Researcher: The target is a DUF6314 domain-containing protein, or possibly one domain of it: MSEPWPVPDVLAFLAGRWRTVRCVRDLASGLEGRFEGSTVFDALPEGGLLSRESGAFTWQGVTRPAERTLRYLPGSVPGTADVCFADGRPFHGLDLSSGHHVADHPCAADLYRGEFTVGGPDSFRTVWRVGGPAKDLLLTTDYLRETPDARPTAEASPRSAGSSGPAGP

The starting design is a 66-residue minibinder: MRRVRRYRLTYAELRRFLARFNLSPATVKAFLPGGPVTFTADDARGRPVRVIVDRDGDYYNVILEE

Predicted structure:
Amino acid sequence: MSEPWPVPDVLAFLAGRWRTVRCVRDLASGLEGRFEGSTVFDALPEGGLLSRESGAFTWQGVTRPAERTLRYLPGSVPGTADVCFADGRPFHGLDLSSGHHVADHPCAADLYRGEFTVGGPDSFRTVWRVGGPAKDLLLTTDYLRETPDARPTAEASPRSAGSSGPAGP
Amino acid sequence: MRRVRRYRLTYAELRRFLARFNLSPATVKAFLPGGPVTFTADDARGRPVRVIVDRDGDYYNVILEE
């Protein structure tokens, strides 16, 4: 079993584009949904990263576009981040120096617990559990870094136009 | 002409609201706890609408753009 891969600088690690696949399981009903898309972490002018996730969510055979935004700001400890919602409200801290992190975010009667595990230089997984009086959800998301083809394509391969992005709103 | 309607819903009300647009509660769940999420759906006449959902404590703030 592979060990978590240490990340001394979270923002440097996250920067760029990641293929994103999420399974949403409603533990009470056993029903599942699946999100497929991408997450792009772009530098903010003031420091930190803007995270833009976009793609398609499928539930019971119906597929719909979906998107969200988060801000990853430099944390008080070098190499860490403070994760915020798009409007600046705090969400959780993030420290991946060991390659693993557990985050808690209480929201009224619900508790959101996130577990981050870095699998290597180009992969990480999050597992979010949302427990409350009327719900029990498990969200497992795999991130795989999408590196642009850095090899010379003009000399060996004329392709490499990116696929069409997901539909916007 | 675009209409904007705003709602402040409990979770139970949110589930009923989403059903009107053939949106599953799992649509919101897929992005929790990540802040506001936007979905495209169809109204009863098949016209596209945008549904924006953001959680605020015990409530969900919902914006419907027609």
């Amino acid at each position: 079993m592979s060990e978590p891969w240490p990340v001394p600088d979270v923002l440097a690690f996250l920067a760029g584009r990641w293929r994103t696949v999420r399974c949403v399981r409603d533990l009470a009903s056993g029903l599942e949904g699946r999100f497929e898309g991408s997450t792009v972490f772009d530098a903010l002018p003031e420091g930190g990263l803007l995270s833009r996730e976009s793609g398609a969510f499928t539930w019971q055979g119906v597929t719909r576009p979906a998107e969200r935004t988060l801000r990853y700001l430099p944390g008080s400890v070098p190499g860490t981040a403070d994760v915020c919602f798009a409007d600046g409200r705090p969400f959780h801290g993030l420290d991946l120096s060991s390659g693993h992190h557990v985050a808690d975010h209480p929201c009224a009667a619900d508790l959101y617990r996130g577990e981050f595990t870095v699998g290597g230089p180009d992969s990480f997984r999050t597992v979010w559990r949302v427990g409350g009086p009327a719900k029990d959800l498990l969200l497992t998301t795999d991130y795989l870094r999408e590196t642009p083809d850095a090899r010379p394509t003009a000399e060996a391969s004329p392709r490499s136009a990116g696929s069409s992005g997901p539909a916007g709103p | 002409m675009r209409r904007v309607r705003r709602y402040r819903l409990t979770y139970a009300e949110l589930r009923r609201f989403l059903a009107r647009f053939n949106l599953s509660p799992a649509t919101v769940k897929a992005f929790l706890p990540g802040g506001p999420v936007t979905f495209t759906a169809d109204d009863a006449r098949g016209r596209p609408v945008r549904v924006i959902v953001d959680r605020d404590g015990d409530y969900y703030n919902v914006i419907l753009e027609e």

What is the site like?

Modeller: It is mostly strands, with target aromatics such as Phe57, Trp59 and Tyr112 among charged residues such as Arg64, Glu67 and Arg68. All structures and outcomes here are computed, not measured. The starting design, our first lead, has no reliably predicted placement.

Researcher: In the first trial, which is predicted to bind more tightly, N22G+T40S or the start?

Modeller: Neither; they look equivalent. With glycine replacing binder loop residue Asn22 and serine replacing Thr40 in its second strand, the placement stays uncertain, leaving no contacts to interpret.

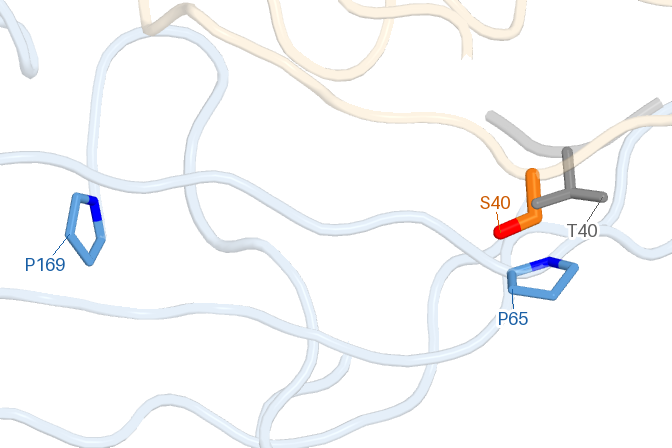
T40S near target Pro65 and Pro169, with the old side chain gray, the new one orange and target residues blue. Dashes in these pictures mark polar contacts in a single prediction; some don't hold up in repeat predictions, and the text doesn't count them.

Researcher: Does A26F damage the modelled interface?

Modeller: No, the prediction is about the same. An aromatic ring at this point in the binder's second helix leaves the pose unresolved, and the start remains the current lead.

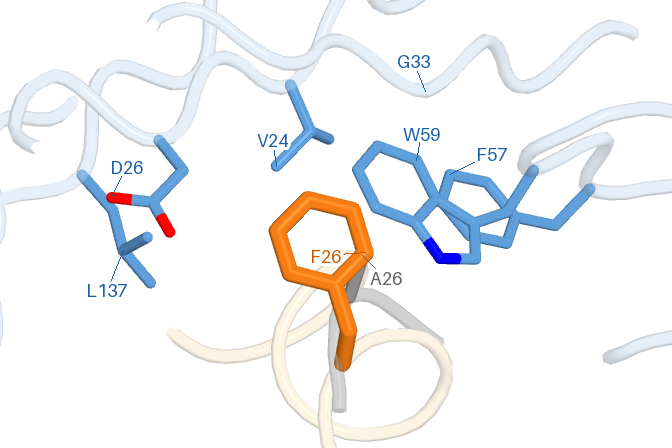
A26F with target Val24, Asp26, Phe57, Trp59 and Leu137.

Researcher: If we swap in T27M+T40Y, is the binder expected to hold on any differently?

Modeller: Yes, it is predicted to hold on far better, and a definite pose emerges. Binder Met27, in the second helix, lies against target Phe57, Trp59 and Arg64, a plausible home for a flexible, nonpolar side chain. Binder Tyr40 pairs its backbone with target Pro65, rests against Pro65 and Glu67, and hydrogen-bonds to the latter. This trial cannot separate the changes, and both carry forward.

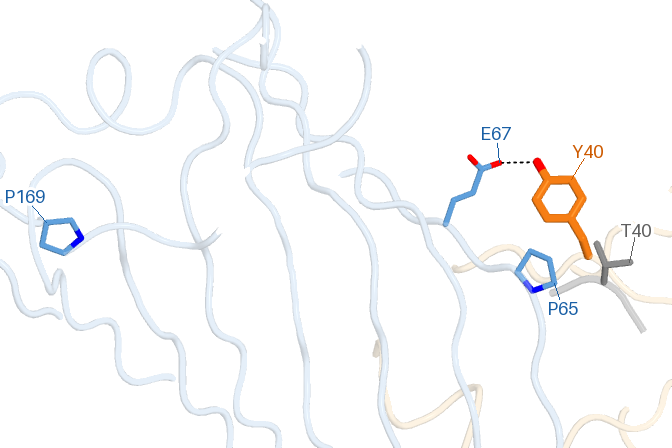
T40Y with target Pro65, Glu67 and Pro169.

Researcher: Does M27D weaken predicted binding?

Modeller: Yes, greatly. The binder loses Met27's packing and no longer has a dependable pose. A short, charged aspartate is probably costly to bury beside the target's aromatic rings. Methionine stays.

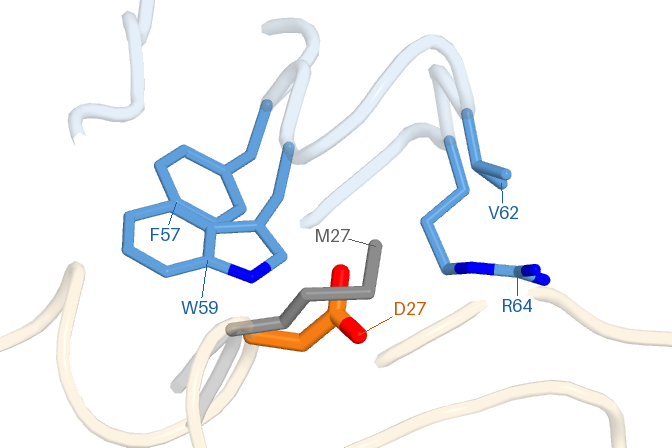
M27D with target Phe57, Trp59, Val62 and Arg64.

Researcher: Is binding predicted to be better with A30E+L32M?

Modeller: No, far worse, and the placement becomes uncertain. In the current lead, binder Ala30 sits on the helix against target Val24 and Phe57, while binder loop residue Leu32 only grazes target Tyr112. Glutamate may be too large and polar for alanine's spot, though the methionine could also contribute.

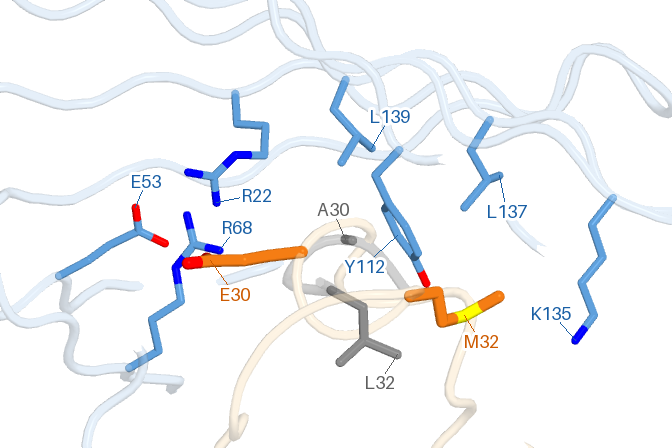
A30E+L32M laid onto the earlier design's pose, with target Arg22, Glu53, Arg68, Tyr112 and Leu139.

Researcher: Compare K29L+D42E with the current lead: which has the tighter predicted binding?

Modeller: The variant, which becomes the current lead with both changes. On the binder's helix, Lys29 touches target Leu137, whereas Leu29 also reaches target Lys135. Leucine may suit those hydrocarbon surfaces without bringing a like charge near that lysine. Binder strand position 42 makes no lasting contact either way, but its contribution is not isolated. Binder Phe31, Leu32 and Arg55 also gain packing against target Glu53, Tyr112 and Asp110, respectively.

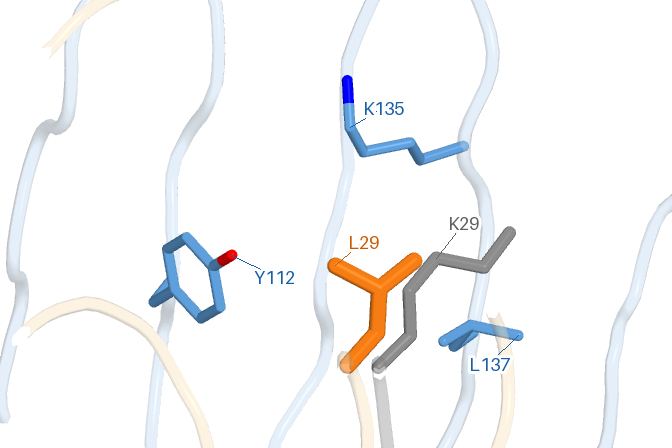
K29L with target Tyr112, Lys135 and Leu137.

Researcher: Can you tell me whether F31E damages the interface?

Modeller: Yes, predicted binding suffers badly. Binder loop residue Phe31 nestles among target Phe35, Glu53, Phe57, Ala66 and Arg68. Glutamate keeps the backbone hydrogen bond to target Arg68 and forms salt bridges with it and Arg22, but sits near the like charge of Glu53. The bridges apparently cannot repay that repulsion and the lost ring packing.

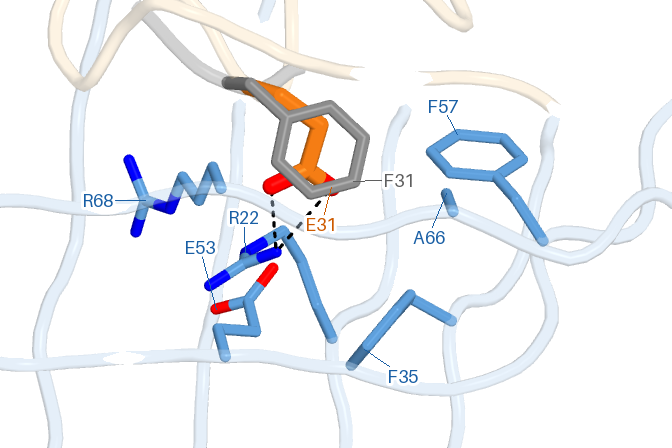
F31E with target Arg22, Phe35, Glu53, Phe57, Ala66 and Arg68.

Researcher: With A26F+A30Y, does the modelled hold change?

Modeller: Yes, it loosens greatly. Binder position 26 trades target Trp59 for Asp26 and Leu137, while binder Tyr30 keeps target Val24 and Phe57 and adds Leu139. Binder Asn22 also leaves target Val62. The bulky rings may keep the helix from seating well, despite reaching more residues.

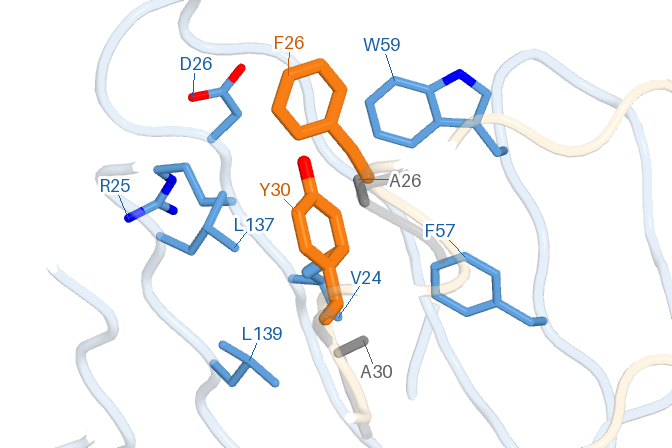
A26F+A30Y with target Val24, Asp26, Phe57, Trp59, Leu137 and Leu139.

Researcher: Is T38R expected to make this a weaker binder?

Modeller: No, predicted binding is essentially unchanged. On the binder's second strand, either residue pairs backbones with target Glu67 and lies against it. Arginine adds a salt bridge there, perhaps offset by the cost of fixing a long side chain in place. Threonine stays.

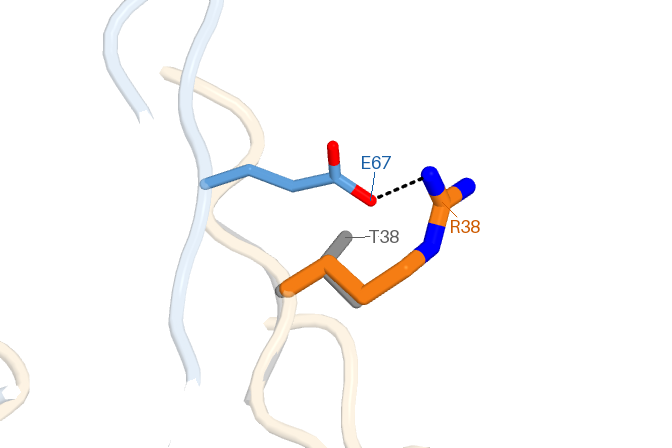
T38R with target Glu67.

Researcher: Does L29W+F31I give better computed binding?

Modeller: No, far worse. Binder Trp29 retains leucine's partners and adds target Tyr112. Binder Ile31 loses target Glu53 and Phe57, and its backbone hydrogen bond moves from target Arg68 to Arg22. Isoleucine may fill the ring's space poorly, but tryptophan's bulk could also matter.

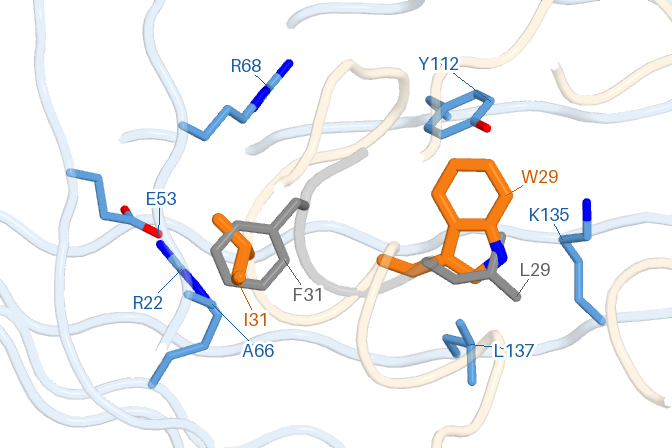
L29W+F31I with target Arg22, Glu53, Arg68, Tyr112, Lys135 and Leu137.

Researcher: Which is modelled to bind more tightly, G34S or the current lead?

Modeller: The current lead. Binder loop residue Gly34 just brushes target Arg68 and Phe85; serine hydrogen-bonds to Arg68 and packs against it, Leu70 and Phe91. Those gains do not explain the decline. The loop may need a backbone shape that glycine adopts more easily.

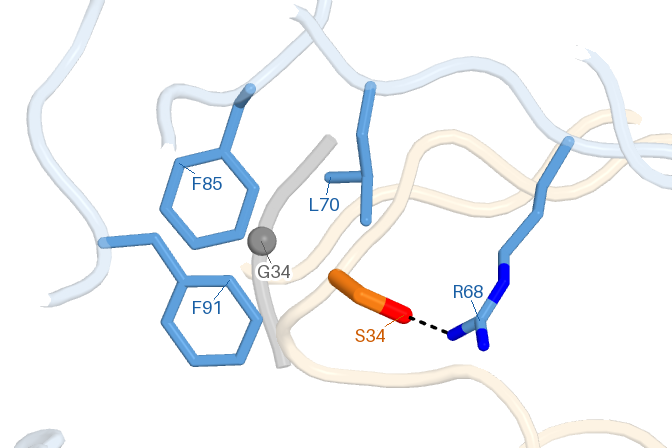
G34S, the old binder laid onto the new pose, with target Arg68, Leu70, Phe85 and Phe91.

Researcher: Does P33I harm the interface?

Modeller: Yes, binding is predicted to fall sharply. Binder Pro33 sits among target Phe85, Phe91, His105 and Tyr112. Isoleucine reaches target Trp128 but gives up Phe85 and His105. Proline's compact ring probably both fits this aromatic cluster and shapes the binder's loop.

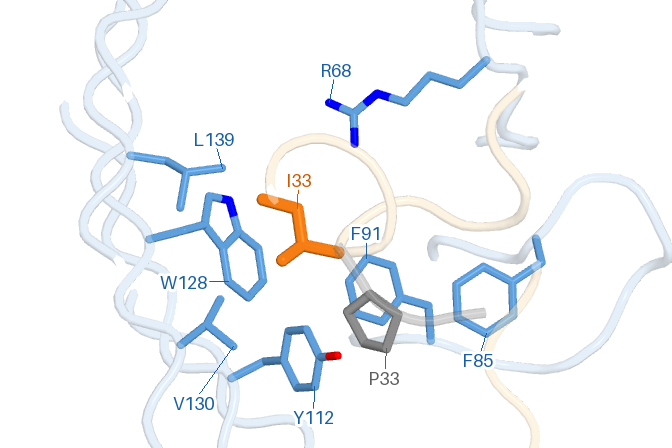
P33I with target Phe85, Phe91, Tyr112 and Trp128.

Researcher: If we swap in A41G, is the predicted grip any different?

Modeller: Yes, it weakens. Either residue scarcely meets target Arg64, so direct contact explains little. Glycine may loosen the binder's second strand. Elsewhere, binder Phe31 and Asn22 lose target Phe57 and Val62, although binder Glu42 gains a salt bridge to target Arg64.

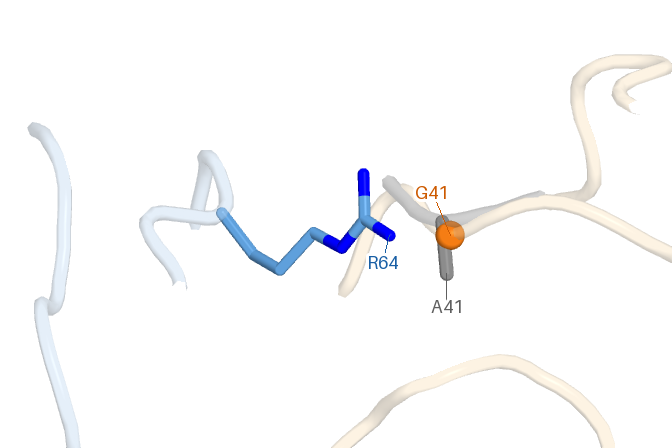
A41G with target Arg64.

Researcher: Does L23E+A26W make computed binding weaker?

Modeller: Yes, much weaker. Binder loop position 23 stays against target Arg64 and adds a salt bridge. Binder Trp26 reaches beyond target Trp59 to Asp26, Lys135 and Leu137, while binder Met27 loses that tryptophan. Crowding at the helix is again plausible, though neither change is isolated.

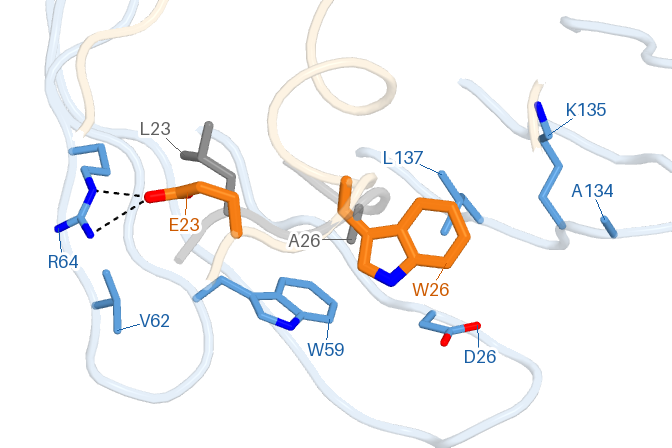
L23E+A26W with target Asp26, Trp59, Arg64, Lys135 and Leu137.

Researcher: Is the binder predicted to bind better with D54P?

Modeller: No, worse. Asp54, in the binder's third strand, forms a salt bridge with target Arg89 despite lying near target Asp87. Proline has no consistent contact, and binder Arg55 loses its packing against target Asp110. Both the missing bridge and proline's poor fit in a strand may count.

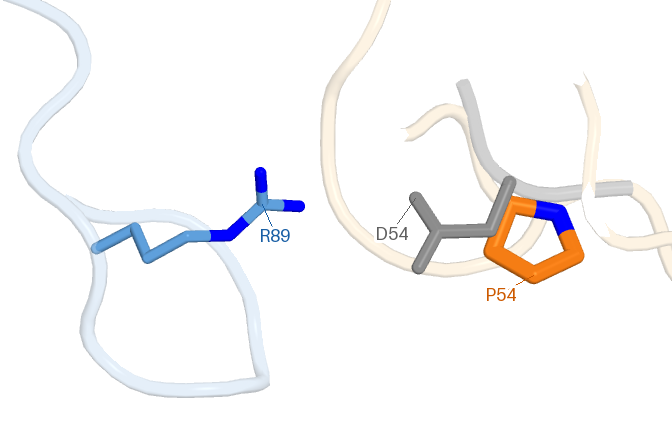
D54P with target Arg89.

Researcher: Between L32P and the current lead, which is expected to bind more tightly?

Modeller: L32P, by a wide margin, so it becomes the current lead. Proline keeps leucine's contacts with target Tyr112, Trp128 and Leu139, drops Phe91, and gains a backbone hydrogen bond to Arg68. Target Tyr112 now bonds to the backbones of binder Leu29 and Pro33 in place of binder Arg55. A stiffer loop probably presents its carbonyls more favorably.

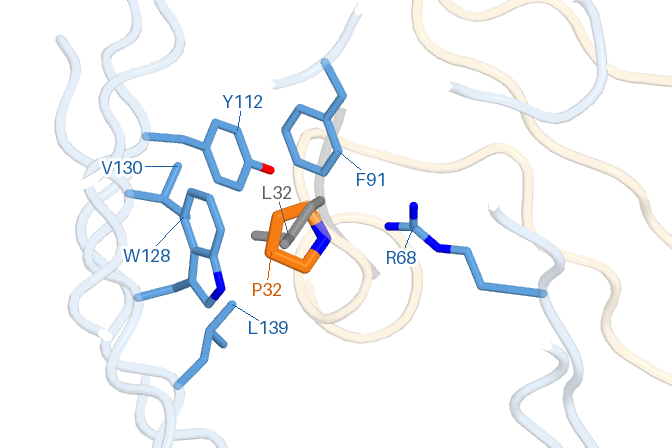
L32P with target Arg68, Phe91, Tyr112, Trp128 and Leu139.

Researcher: Would M27T+F39I damage the interface?

Modeller: No, predicted binding holds, and the current lead stays. Binder Thr27 keeps target Phe57 but loses Trp59 and Arg64. On the binder's strand, Phe39 rests on target Ala66, whereas Ile39 only skims that area. Methionine thus seems dispensable here, hinting that Tyr40 matters more in their joint gain, though the background differs.

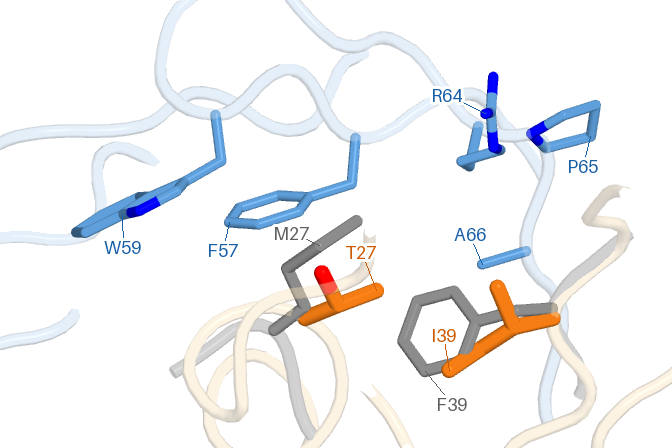
M27T+F39I with target Phe57, Trp59, Arg64, Pro65 and Ala66.

Researcher: Does swapping in P32L+R55Q alter the predicted hold?

Modeller: Yes, it is far weaker. Binder Leu32 keeps only target Tyr112, and the backbone hydrogen bonds gained with proline disappear. Binder Gln55 hydrogen-bonds to target Asp110 and Tyr112, but lacks arginine's salt bridge to Asp110 and bond to the Cys107 backbone. Undoing L32P could account for the drop, so glutamine's share is unclear.

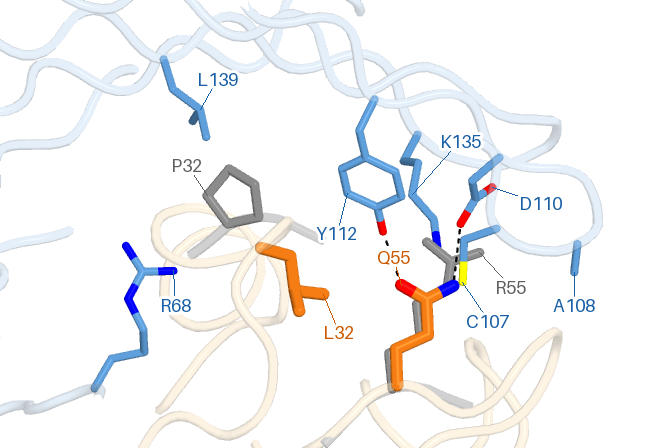
P32L+R55Q with target Arg68, Cys107, Asp110, Tyr112 and Leu139.

Researcher: Is P33W+G57L predicted to be a weaker binder?

Modeller: Yes, far weaker. Binder Trp33 keeps target Phe85 and Phe91 but loses His105 and Tyr112, including the backbone hydrogen bond. Binder loop position 57 hardly reaches target Cys107 and Ala108 either way. Losing proline is the likelier cause, given P33I, although replacing glycine could strain its loop.

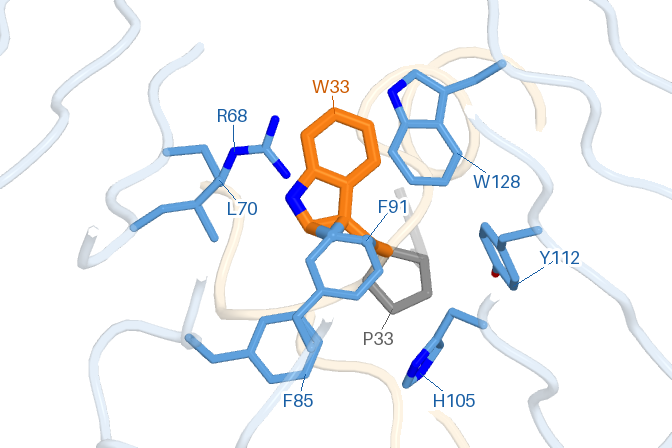
P33W with target Phe85, Phe91, His105, Tyr112 and Trp128.

Researcher: Which design ranks best overall?

Modeller: The one carrying T27M+K29L+L32P+T40Y+D42E, with a confidently modelled interface and far better predicted binding than the start: MRRVRRYRLTYAELRRFLARFNLSPAMVLAFPPGGPVTFYAEDARGRPVRVIVDRDGDYYNVILEE

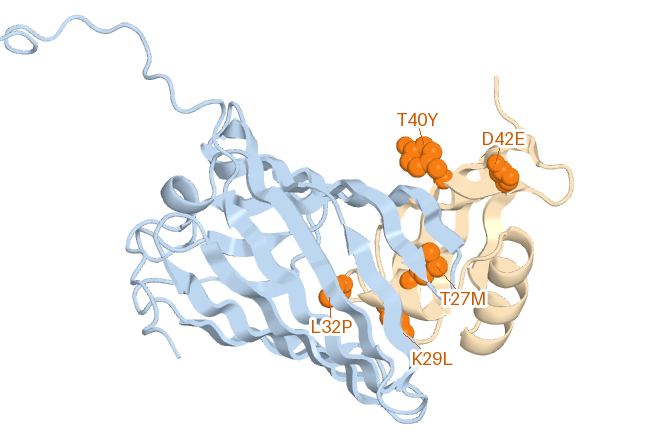
The final complex, with the target pale blue, the binder pale orange and side chains that differ from the start as orange spheres.

Researcher: What does this target want from a binder?

Modeller: The predictions favor a binder loop of Phe31, Pro32, Pro33 and Gly34: an aromatic ring, then rigid prolines against the target's aromatics, then no side chain at all, with backbone hydrogen bonds to target Arg68 and Tyr112.

On the binder's helix, they favor an uncharged residue at 27 and, judging from paired changes, leucine at 29 and small side chains at 26 and 30. The second strand pairs with the target's backbone through positions 38 and 40, with threonine or arginine at 38, probably tyrosine at 40, and alanine over glycine at 41. Binder Asp54 and possibly Arg55 supply useful complementary charges.

They disfavor acids at binder positions 27 and 31, bulky rings crowding the helix, replacing the loop's prolines and putting proline in the third strand. An added salt bridge or a wider reach does not by itself improve predicted binding.